Researcher: The binder covers a helical face of a hemerythrin domain-containing protein from Chloracidobacterium sp., where hydrophobic side chains lie among arginines.

The target is: MKNIIELLDLHSDLESMFLTHQRALLRFEFPKALELLNDYERCLLVHMQDEENILIPIYEQQAVVERGGNARLLLDDHKRMCNILELFKEQIELLTTDDEPDTRLLMLLDREAFYKRLCTHHDMREQQYLYPKLDAILSDEEKAALLGRITTDFEIEAT

The starting 63-residue minibinder is: RRRRMTLAELIAEVRRNLDFIRIAREMRADDDEDDDDDDSPSFDAMIDDEIENLPETIRDFFR

The two are predicted to dock like this:
């Protein structure tokens, strides 16, 4: 990996993990769906931590003034994603003992559709502002050093 | 389907509805600052859906 924009590949990996979680929901495998959501969340938190601790501080120092590229918006998105995932976990725990799981599952899937739109909107903000700006201002040596600190290989403990 | 919720269960459901309403309103406020791209679902539609899931006696307070 040579350029910051290549971090978009991690977003595709996260989307695939979330889809795998959703497939378990559609099969009514609710304990498995919760396990898969926890796996997704673990990988997401690592990725967001790397952005918040390594990338966003450099981006803020360059004083980006473009509409939609404010670092506060990026940080707010991350917080909202974490809050929503907590709500999903609560609902999935309820599904494991629900006498009428179809109704709760449909409500959860509607909320998960909203979450996926949030993720898409957030990913486009990073693709349009954060990553290109960093690629433009950092030398090849600086990019190599930063990318060496970023987790680019998610561990999935599937057995 | 006829099993009644306990008060604690009802409070927890309402709290989840209100959390989603709050998040969607925050994102709507941020989008007014960002751009006008119309991506489904709209924030208004999510807010309306979550309000409709509240107990009828309190819905109007959140509209």
């Amino acid at each position: 990996m040579k350029n910051i924009i290549e971090l978009l590949d991690l977003h595709s990996d996260l989307e695939s993990m979330f889809l795998t979680h959703q497939r378990a929901l559609l099969r009514f495998e609710f304990p498995k769906a919760l396990e898969l959501l926890n796996d997704y969340e673990r990988c997401l938190l690592v990725h967001m931590q790397d952005e918040e601790n390594i990338l966003i501080p450099i981006y803020e120092q360059q004083a980006v003034v473009e509409r939609g590229g404010n670092a506060r918006l990026l940080l707010d998105d991350h917080k909202r994603m974490c809050n929503i995932l907590e709500l999903f976990k609560e609902q999935i725990e309820l599904l494991t003992t629900d006498d009428e799981p179809d109704t709760r599952l449909l409500m959860l899937l509607d909320r998960e559709a909203f979450y996926k739109r949030l993720c898409t909107h957030h990913d486009m903000r990073e693709q349009q502002y954060l990553y290109p700006k960093l690629d433009a201002i950092l030398s090849d040596e600086e990019k190599a050093a930063l990318l060496g600190r970023i987790t680019t290989d998610f561990e999935i403990e599937a057995t | 389907r006829r099993r009644r919720m306990t008060l604690a269960e009802l409070i927890a459901e309402v709290r989840r509805n209100l959390d989603f309403i709050r998040i969607a309103r925050e994102m709507r406020a941020d989008d007014d600052e960002d751009d006008d791209d119309d991506d489904s679902p709209s924030f208004d539609a999510m807010i309306d859906d979550e309000i409709e899931n509240l107990p009828e006696t309190i819905r109007d307070f959140f509209r």

Modeller: All structures and binding outcomes here are computed, not measured.

Researcher: Is the binder candidate F20H+I23W an upgrade?

Modeller: No, a large predicted downgrade, with no reliable placement. In the binder's first helix, F20 nestles among the target's I84, L87, F88, R111 and F114, while I23 meets its R80 and I84. Polar histidine may suit that greasy patch poorly, or tryptophan may crowd it.

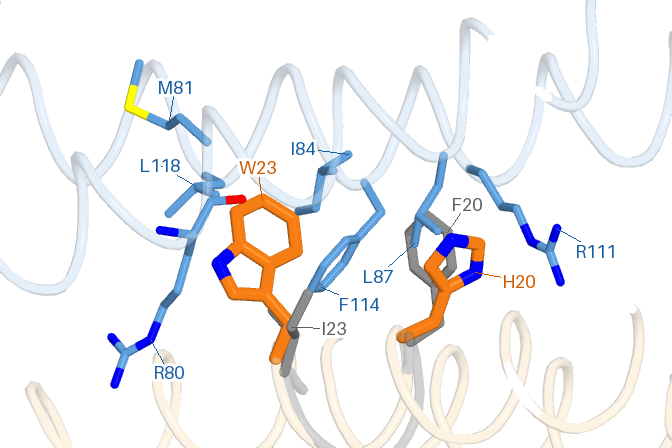
F20H+I23W overlaid on the earlier pose near target I84, L87 and F114, with old side chains gray, new ones orange and target residues blue. Dashes in these pictures mark polar contacts in a single prediction; the text goes by what most predictions agree on, which may be fewer bonds.

Researcher: How does M46F+E50Q alter recognition of the target?

Modeller: Predicted recognition improves, making this the best design so far. In the second helix, M46 touches the target's F114; phenylalanine reaches its R111 too. Q50 replaces a salt bridge to R111 with hydrogen bonding and close contact. Aromatic rings pair well with arginine, but either swap could be responsible.

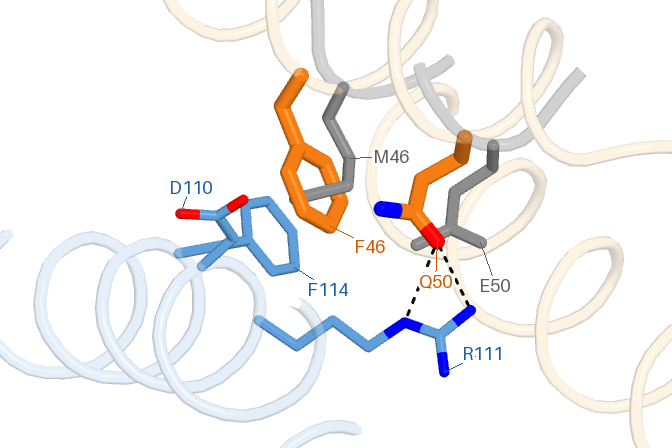
M46F+E50Q beside target R111 and F114.

Researcher: Would ordering I23T+D30Y give me a better binder?

Modeller: No, a far worse one is predicted. The smaller threonine keeps the target's I84 but loses R80 and F114. Tyrosine hydrogen-bonds to the target's H121 but gives up the R80 salt bridge. Both losses plausibly matter.

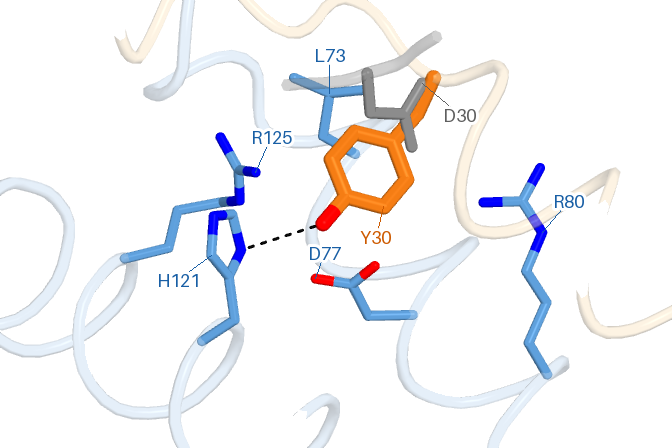
D30Y near target L73, R80 and H121.

Researcher: Is R16K+A24I an upgrade?

Modeller: No, a steep computed downgrade, without a dependable pose. R16 lies along the target's L87 and Q91 and pairs with its E90; A24 sits against its F114. Lysine may not reproduce arginine's fit, or isoleucine may be too bulky.

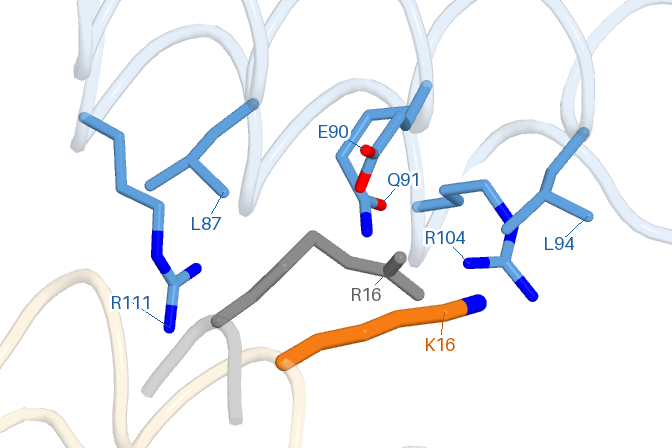
R16K near target L87, E90 and Q91.

Researcher: What does E26V+D39S do to recognition?

Modeller: It worsens sharply in the prediction, leaving the placement uncertain. D39 only grazes the target's R117, so I suspect the loss of E26's salt bridge to the target's R80.

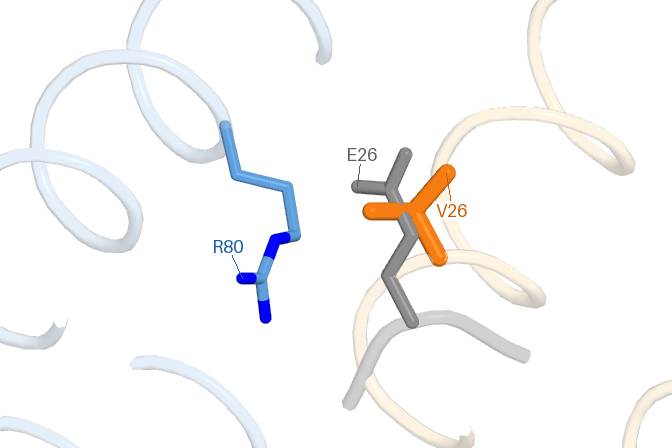
E26V beside target R80.

Researcher: Would D39Y+P55I be a better binder to order?

Modeller: Yes, it is predicted to be better, and becomes the best design so far. Neither new residue holds a steady target contact, though the binder's D34 now meets the target's G68. Contacts hardly explain the gain; removing proline might steady the second helix.

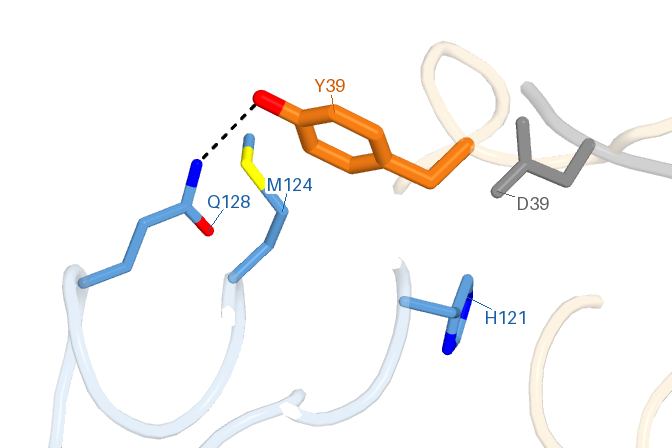
D39Y near target H121 and M124, with the old binder overlaid on the new pose.

Researcher: Is R16K+Q50W an upgrade?

Modeller: No, a large predicted downgrade, with no trustworthy pose. Lysine again replaces the arginine at the target's E90, while tryptophan removes the glutamine that hydrogen-bonds to its R111. Either could be the cause.

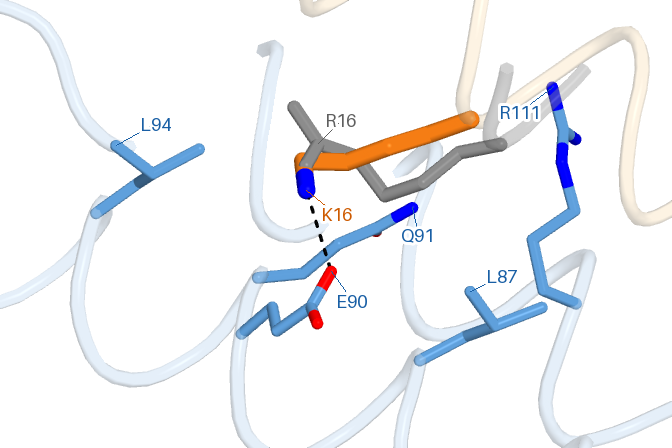
R16K near target E90, L94 and R111.

Researcher: How does E13A+R16Y affect recognition?

Modeller: Modelled recognition worsens greatly. Alanine loses the salt bridge to the target's R104. Tyrosine still rests on the target's L87 and Q91 but cannot pair charges with E90. Losing these electrostatic anchors probably hurts.

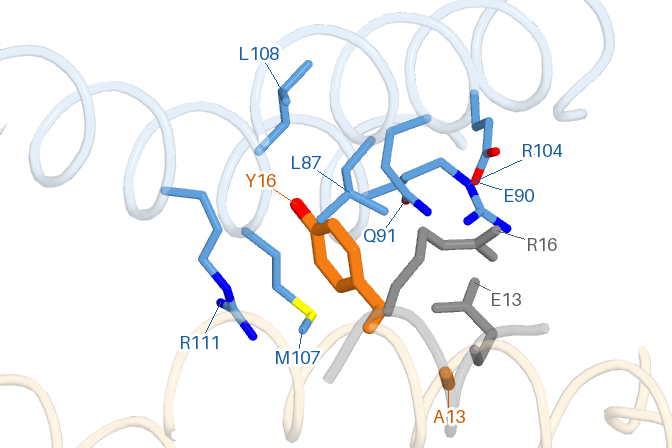
E13A+R16Y near target E90, R104 and R111.

Researcher: Would ordering R15N+F46D get me a better binder?

Modeller: No, a worse one is expected. Position 15 has no steady contact either way. Aspartate at 46 keeps the target's F114 and gains a salt bridge to R117, but loses R111, suggesting that the ring is worth more.

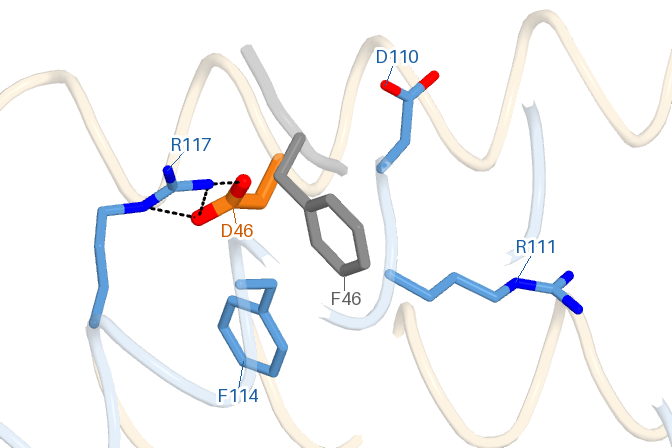
F46D among target R111, F114 and R117.

Researcher: Is R16N+F46I an upgrade?

Modeller: No, a major predicted downgrade. Asparagine hydrogen-bonds around the target's E90 but forms no salt bridge, and isoleucine misses its R111. The binder's F20 also loses the target's I84 and F88, so the hydrophobic centre seems to loosen.

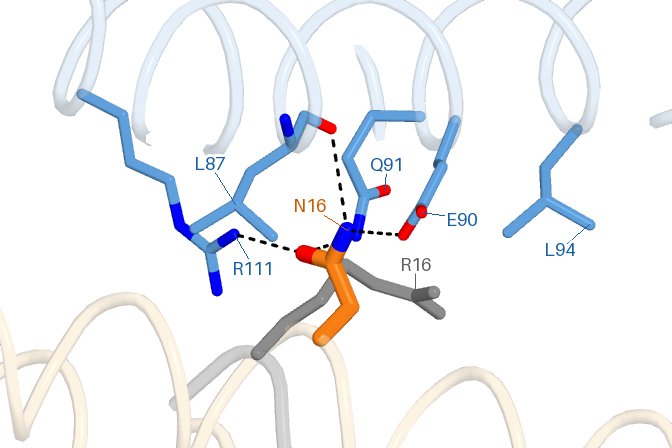
R16N beside target L87, E90 and Q91.

Researcher: How does R1N+R16Q change recognition?

Modeller: It worsens in the model. Position 1, in a loop, only brushes the target's E100 before and after. Glutamine keeps the target's L87 and Q91 but reduces the E90 salt bridge to a hydrogen bond, the likelier cost.

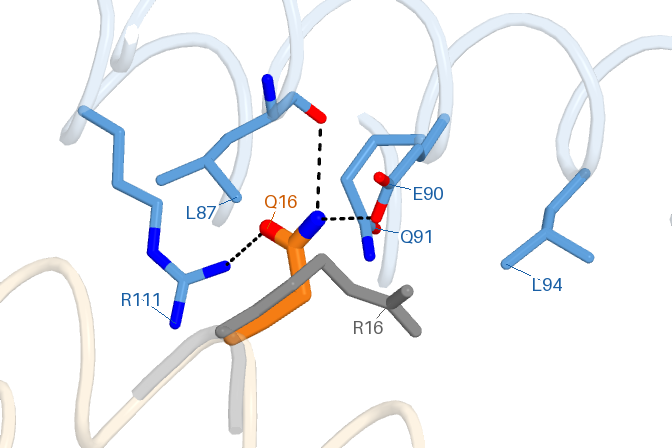
R16Q near target L87, E90 and R111.

Researcher: Would D37P+F43D be a better order?

Modeller: No, it is predicted to be about equivalent, so it isn't kept. Loop position 37 makes no lasting contact. Aspartate at 43 still touches the target's F114 and adds a salt bridge to R117, perhaps compensating for the ring.

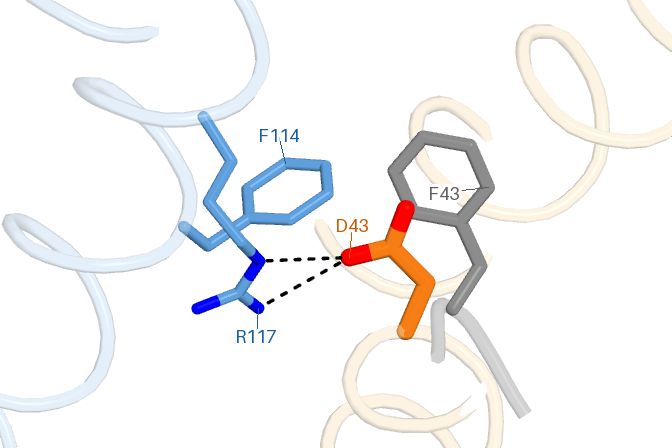
F43D beside target F114 and R117.

Researcher: Is R1Y+E26Y an upgrade?

Modeller: No, a predicted downgrade. Y1 has no steady contact. Y26 leans on the target's R80 and hydrogen-bonds to R125, while the binder's D30 shifts toward H121 and R125. Neither position now pairs charges with R80, which may explain the drop.

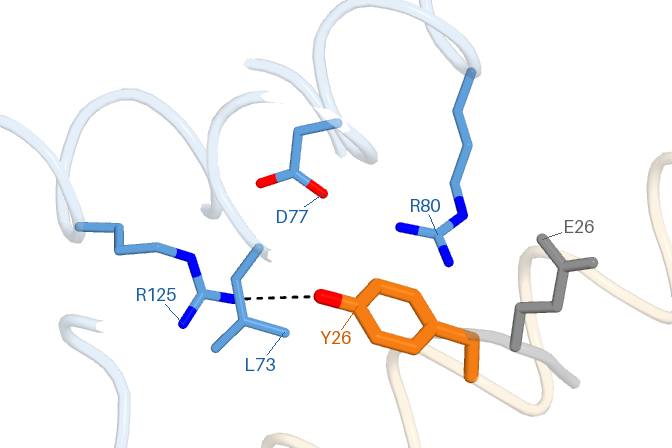
E26Y near target R80 and R125.

Researcher: What happens to recognition with F20H+E33Q?

Modeller: Computed recognition falls heavily, with no convincing placement. Histidine again replaces the ring in the hydrophobic patch, my main suspect, though glutamine also removes the charge that pairs with the target's R72.

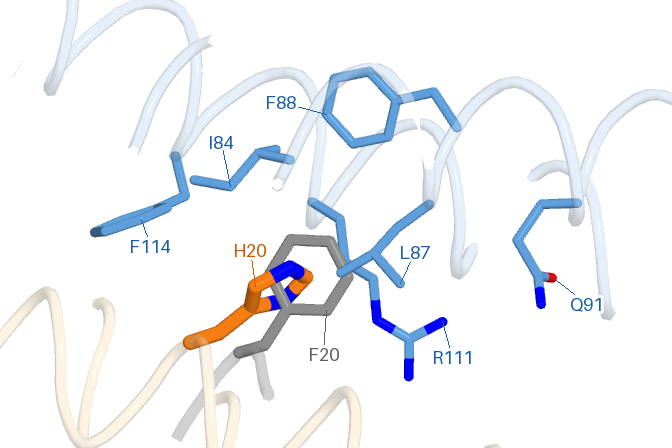
F20H among target I84, L87, F88 and F114.

Researcher: Would ordering N17T+D34L give me a better binder?

Modeller: Yes, a better one is predicted, and it becomes the best design so far. Threonine preserves the hydrogen bond to the target's R111. Leucine gives up a salt bridge to its R125 and rests against loop residues R67 and G68. The binder's M27 and Y39 also reach the target's H121. Closer packing may help, though neither swap is isolated.

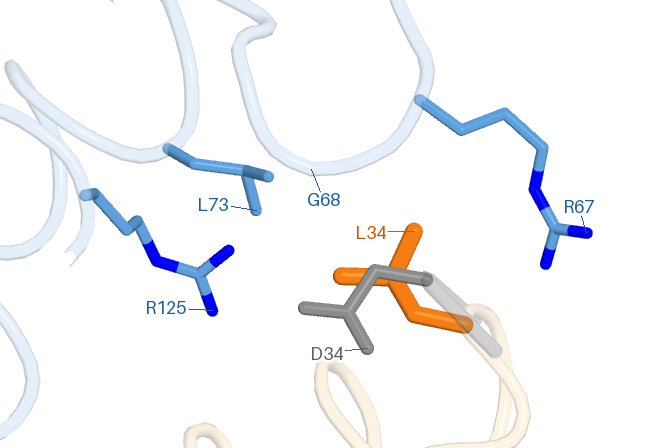
D34L near target R67, G68 and R125.

Researcher: Is R28Y+N53Q an upgrade?

Modeller: No, a large predicted downgrade. Position 28 stays without steady contact. N53 sits against the target's M107, whereas the longer glutamine only skims M107 and D110. The binder's R16 also loses the target's Q91. These small changes don't readily explain such a fall.

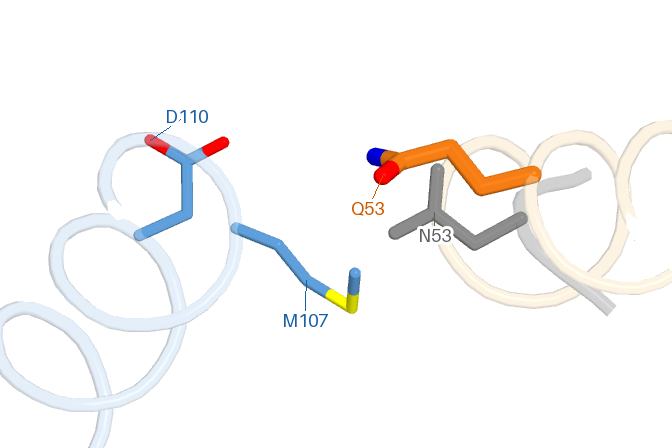
N53Q beside target M107 and D110.

Researcher: Which design is best overall?

Modeller: The one carrying N17T+D34L+D39Y+M46F+E50Q+P55I, predicted to be far better than the start, with a confidently modelled interface.

Its sequence is: RRRRMTLAELIAEVRRTLDFIRIAREMRADDDELDDDDYSPSFDAFIDDQIENLIETIRDFFR

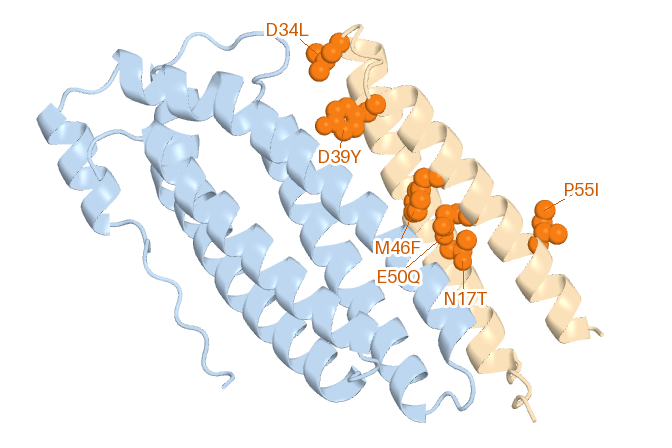
The final complex, with the target pale blue, the binder pale orange and changed side chains as orange spheres.

Researcher: What does this target want from a binder?

Modeller: The predictions favor a hydrophobic centre ringed by charge pairs, although paired swaps leave individual roles uncertain. They favor binder F20, I23 and a small A24 over the target's I84, L87, F88 and F114, with F46 spanning its R111 and F114. They also favor arginine at binder position 16 facing the target's E90, acids at 26 and 30 facing R80, hydrogen-bonding groups at 17 and 50 for R111, and leucine at 34 against the target's loop. Binder position 43 appears more tolerant.

The modelling argues against replacing the binder's R16, even with lysine, putting polar or smaller groups at 20, 23 or 46, and stripping away the acids around the target's R80. Extra hydrogen bonds or salt bridges elsewhere do not reliably repay those losses.